Substitutions in a minibinder against a plant O-methyltransferase domain

A protein surface that mixes greasy and charged side chains poses two problems at once. Covering nonpolar groups releases water and usually favors association, while covering a charge is costly unless the partner replaces the water it loses. The helical site considered here, on an O-methyltransferase domain-containing protein from flowering plants (Mesangiospermae), presented such a mixture to a 73-residue minibinder. All structures and binding outcomes below were computed, and none was measured.

Target sequence: MTLEKPAAEPKSTAQAPGDEDNEEARAGLDIWKYVFGFTEMAVVKCAIDLGIADAMESHPEPSISLSRLSSELGCCPSSLRRILRFLVHRRIFRQHADTDTYSQTPLSRRLLTRGENSMAAFIRLETTPVMLAPWLNLSSHVSAAAATAPPPFVAVHGDDVWVYSAANPGHSRLIDEAMACDARVAVPALAKDCPEVFEGVLTMVDVGGGNGTTLRLLRKAFPWIRGINFDLPHVVSGASPPCEGVEHVGGDMFEGVPKADAVFLKSYSMPTLHSLSDFCPASCRAWESKPTLETYSSPPHPP

Starting binder sequence: SETYRYKNKDGDTVVAILGDDGTLTVTYTDADSGEEYTYKFITDDDDNDELFDLLLEIALYLLVVLGFEEIED

Each mutant was made from the baseline, meaning the best design up to that point, and compared with it. Substitutions always refer to the binder, whose main helix included positions 50 to 63. The first baseline was the starting design, which could not be placed on the target with confidence.

The first mutant, L54A/F68L, seemed to hurt predicted binding. It shortened a leucine in the helix and replaced an aromatic ring in a loop with a smaller, branched side chain. Both substitutions reduced the nonpolar surface on offer, but with no reliable pose before or after, contacts could not explain the decline. Neither was kept.

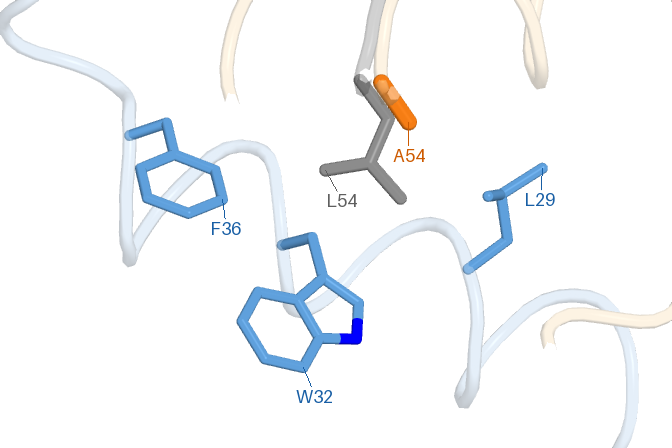
Close-up of L54A with target L29, W32 and F36, showing the old side chain in gray, the new one in orange and target residues in blue. Dashes in these pictures mark polar contacts in a single prediction; some don't hold up in repeat predictions, and the text doesn't count them.

Next to the baseline, L54M/E57M was predicted to bind about equally well. This mutant did settle into a defined pose, with binder M54 against target L29, W32 and F36, and binder M57 against target K33, F36 and T39. Flexible, nonpolar methionine is a reasonable partner for such residues, yet plausible contacts did not amount to an improvement, and the starting design remained the baseline.

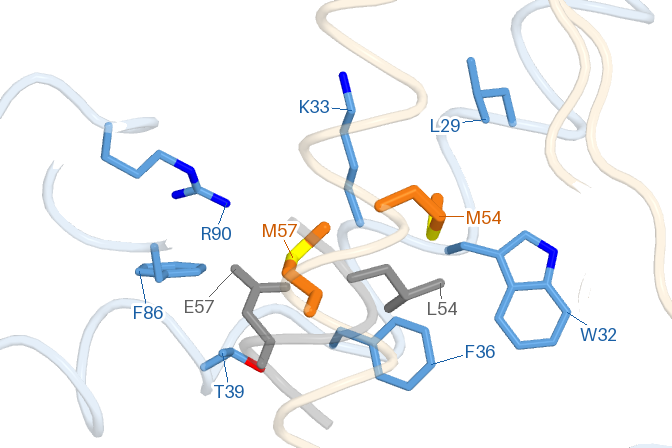
Close-up of L54M and E57M among target L29, W32, K33, F36, T39, F86 and R90.

For E57W alone, the predicted verdict was unfavorable. The substitution traded an acidic side chain in the helix for a large, rigid double ring. The binder's position stayed uncertain, so no particular clash or lost interaction could be blamed, and the tryptophan was dropped.

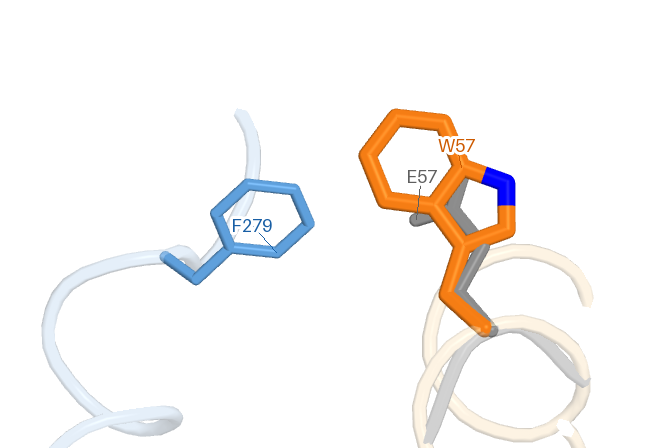
Close-up of E57W near target F279, with the old binder laid onto the new pose.

E2K/F52Y appeared to weaken modelled binding. It reversed a charge in the first strand and added a hydroxyl to an aromatic ring in the helix. No dependable pose emerged to show which substitution was responsible, and the pair was set aside.

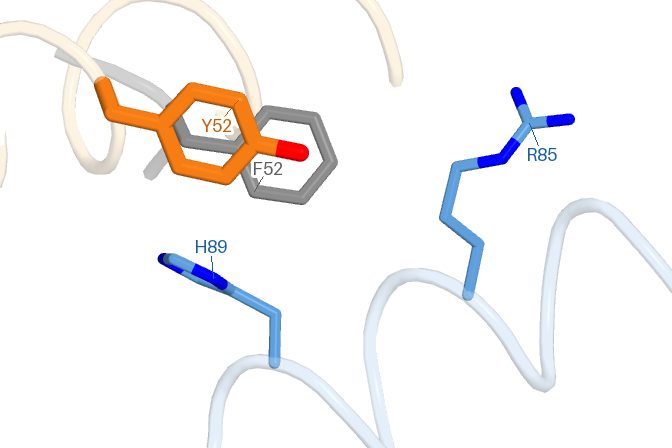
Close-up of F52Y with target R85 and H89.

Compared with the starting design, E57Y/E70K was expected to bind less well. It put a tyrosine in the helix and a lysine in the loop near the C-terminus. Removing acids and adding a base might be unhelpful near an arginine-rich site, but without a trustworthy pose that was only conjecture. The baseline did not change.

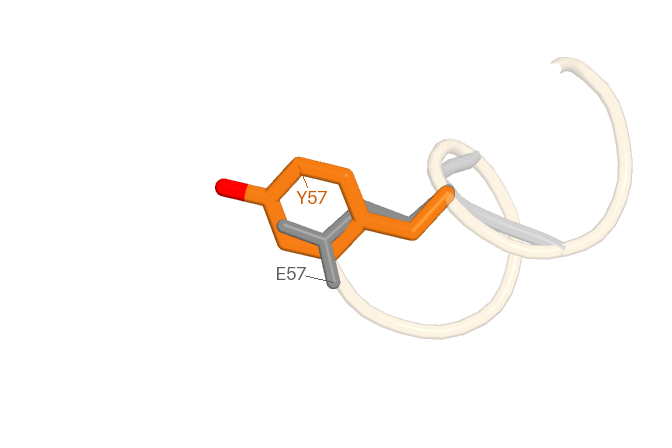
Close-up of E57Y, with the old binder laid onto the new pose and no target residue near enough to be drawn.

The computed verdict on L54M/E57W was unfavorable, and again the binder found no clear placement. This mutant differed from L54M/E57M only at position 57, so methionine was better tolerated there than tryptophan. Every mutant with an aromatic residue at 57 had fared worse, which suggested that a bulky ring suited the position poorly. This one was also discarded.

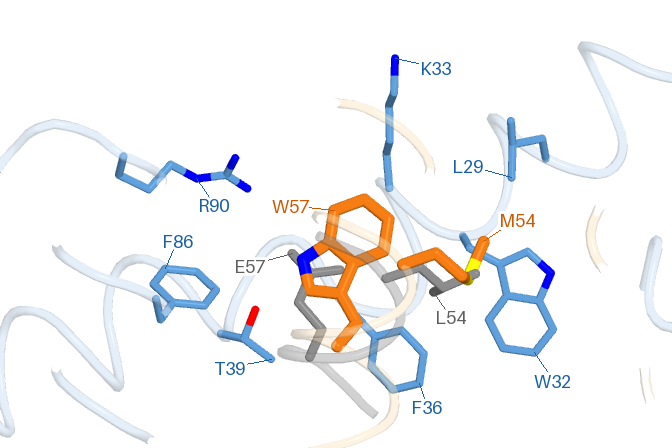
Close-up of L54M and E57W with target L29, W32, K33, F36, T39, F86 and R90.

F52Y/L63M seemed to help binding in the prediction. The binder now took up a defined pose in which two helix residues met the target, Y52 resting on target H89 and M63 on target R82. A tyrosine ring can lie against a histidine, and methionine can follow the hydrocarbon stem of an arginine. F52Y had earlier been part of a weaker mutant, but with a different partner, so neither substitution could be credited alone. Both entered the baseline.

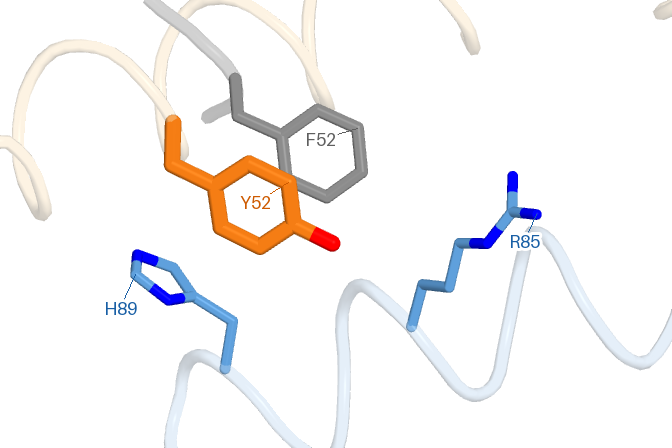
Close-up of F52Y beside target R85 and H89.

Against this new baseline, E50D/M63Y was predicted to bind about as well. Binder E50 had formed salt bridges with target R26 and K33 while sitting close to the like charge of target D30. The shorter aspartate lost both the attraction and the repulsion, and only grazed target L29. Binder Y63 leaned on target R82 as the methionine had. The pose shifted, bringing binder L60 against that arginine and breaking its hydrogen bond to the backbone at binder A59. Gains and losses may have cancelled, and the mutant was not adopted.

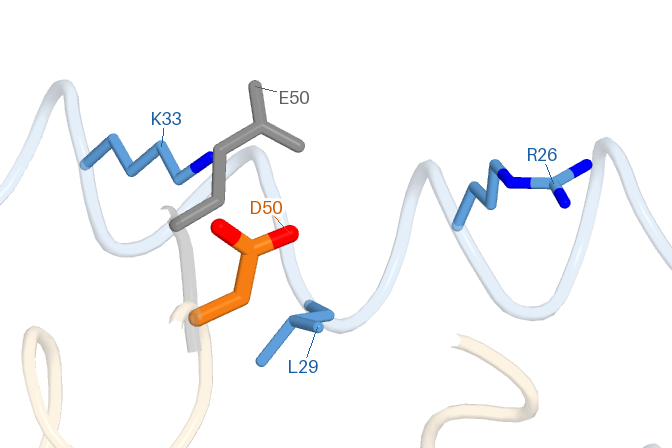
Close-up of E50D with target R26, L29 and K33.

For K40Q/F68M, the modelled verdict was favorable. Position 40, in the fourth strand, made no persistent contact as either lysine or glutamine. In the loop, F68 had only brushed target R82, whereas M68 formed a backbone hydrogen bond with it, and a shift in pose brought binder Y6 onto the same arginine. Since the new bond involved backbone, any benefit from methionine may have come through the way the loop lay. Removing a positive charge could also have helped near a basic site. Both substitutions were carried forward.

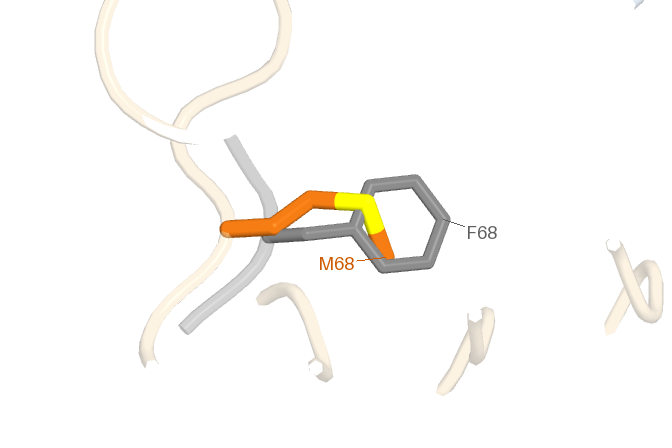
Close-up of F68M, with no target residue close enough to be drawn.

L56F/M63H seemed to make little difference to predicted binding. In the helix, L56 had fitted against target R85, F86 and H89, and the phenylalanine kept R85 and H89 but lost F86. Binder H63 stayed against target R82 and added a hydrogen bond to it. As the pose moved, binder E69 gained a salt bridge with R82 and binder E50 reached target L29, while binder Y6 and A59 lost their contacts with R82. Binder D53 exchanged its packing on target H89 for a backbone hydrogen bond. The interface was rearranged without evident profit, so L56 and M63 stayed.

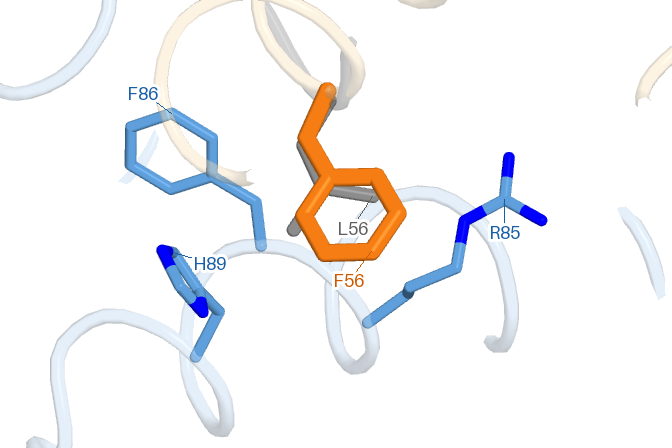
Close-up of L56F with target R85, F86 and H89.

Next to the baseline, A59D was predicted to bind better. The alanine, in the helix, had offered only a backbone hydrogen bond to target R82. Aspartate kept that bond, packed against R82 and formed salt bridges with both R82 and target R85. The pose also adjusted, placing binder E50 on target L29 and binder E70 on R82. Because this was a single substitution, the gain belonged to it, most plausibly because a carboxylate now compensated the neighboring positive charges. D59 joined the baseline.

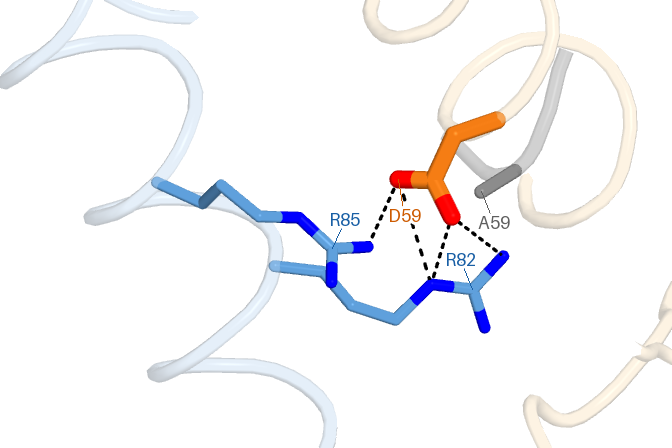
Close-up of A59D with target R82 and R85.

Turning to Q40L/L60A/E70K, the predicted verdict was unfavorable. Position 40 made only glancing contact, with target S12 before and P10 after. In the helix, L60 had packed against target T39, R82 and F86, but alanine scarcely reached T39. In the loop, K70 still lay along R82, but put a positive charge beside target R85 where E70 had made a salt bridge. The pose shifted, and binder M63 left target S79. Lost packing and charge repulsion were both credible causes, though they could not be separated. All three substitutions were rejected.

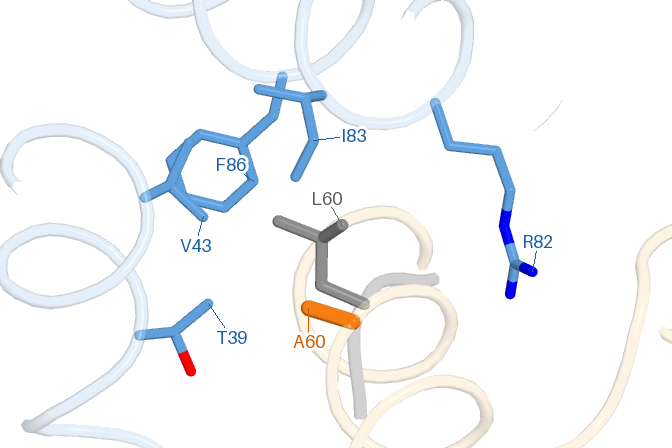
Close-up of L60A with target T39, V43, R82, I83 and F86.

D53M/L54V/Y61V, all in the helix, appeared to leave modelled binding about where it was. Binder D53 had packed and hydrogen bonded with target H89 and made a salt bridge with target R90. Methionine replaced these with packing against target F86, H89 and R90. Valine at 54 gave up the leucine's contacts with target W32 and F36 and only skimmed L29, while valine at 61 still met F36. Elsewhere, binder Y37 reached target L3, binder L60 moved from target T39 to V43, and binder E57 lost T39 and its salt bridge with R90. New nonpolar contact may have offset the losses, and the baseline stood.

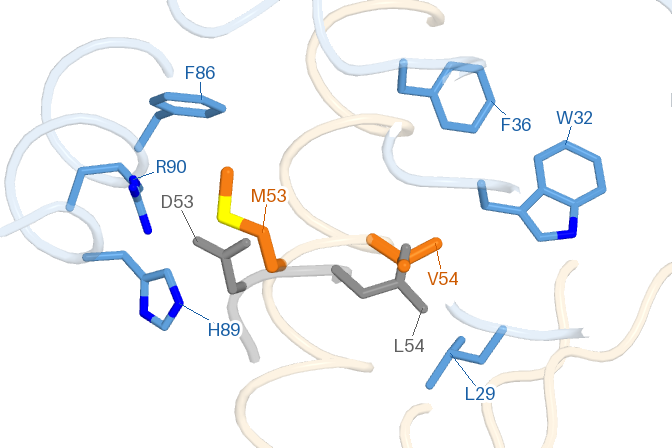
Close-up of D53M and L54V with target L29, W32, F36, F86, H89 and R90.

Relative to the baseline, T43S/E57M/E69D was expected to bind better. The two loop substitutions were conservative, leaving binder position 43 in faint contact with target L29 and position 69 in faint contact with target R82. In the helix, M57 lay against target F36 and T39 as the glutamate had, but without its salt bridge to target R90. Sparing a carboxylate from burial beside a phenylalanine may have outweighed that loss. However, E57M was not tested alone, and it had brought no gain alongside L54M in the starting design. All three substitutions were retained.

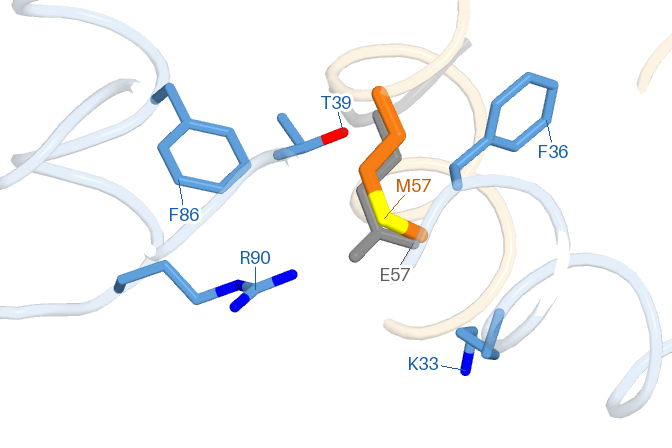
Close-up of E57M with target K33, F36, T39, F86 and R90.

The computed verdict on D44P/L60I was favorable. In the loop, D44 had formed a salt bridge with target R26. Proline instead packed against target A25 and R26, and the adjacent binder D45 took over the salt bridge. In the helix, isoleucine at 60 kept target T39 and exchanged F86 for V43. Binder Y4 also came to rest on target R85, and binder F41 on target L29. Proline may have stiffened the loop, and isoleucine may have fitted its surroundings better, but their shares were unknown. Both were kept.

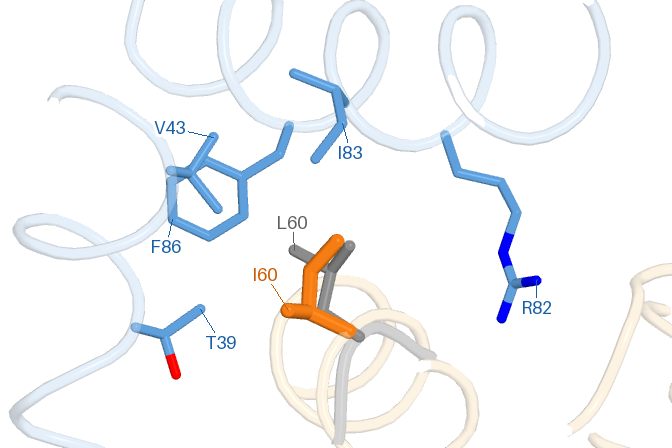
Close-up of L60I with target T39, V43, R82, I83 and F86.

That mutant was the best design overall, carrying K40Q, T43S, D44P, F52Y, E57M, A59D, L60I, L63M, F68M and E69D. It was predicted to bind far better than the starting design, and its interface was modelled with confidence.

Final binder sequence: SETYRYKNKDGDTVVAILGDDGTLTVTYTDADSGEEYTYQFISPDDDNDELYDLLLMIDIYLMVVLGMDEIED

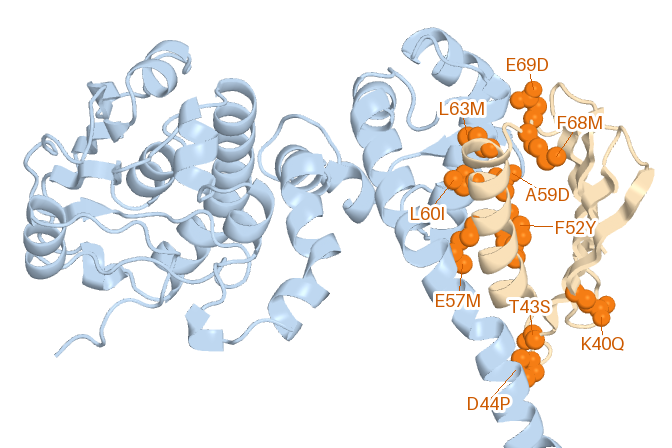
The whole final complex, with the target in pale blue, the binder in pale orange and side chains that differ from the start as orange spheres.

The predictions favored a binder that covered the target's nonpolar patch with hydrophobic side chains and met its arginines with acids. Target L29, W32, F36, T39 and V43 were covered by binder F41, L51, L54, M57, I58, I60 and Y61, while binder L56 lay against target R85, F86 and H89. Among the acids, D59 had the clearest support, bridging target R82 and R85. Binder E70 paired with target R81 and R85, D45 and E50 with target R26, and D53 with target R90. The basic residues also offered surfaces to pack against, used by binder Y6 and M63 at R82, Y4 at R85, P44 at R26 and Y52 at H89.

The predictions argued against aromatic residues at binder position 57 and, less firmly because the substitutions came in groups, against alanine at 54 or 60 and lysine at 70. Not every salt bridge appeared necessary, since those at 50, 53 and 57 were lost in mutants with no predicted penalty. The favored design kept nonpolar side chains of moderate size at 57 and 60, an acid at 59, and positive charge away from the target's arginines.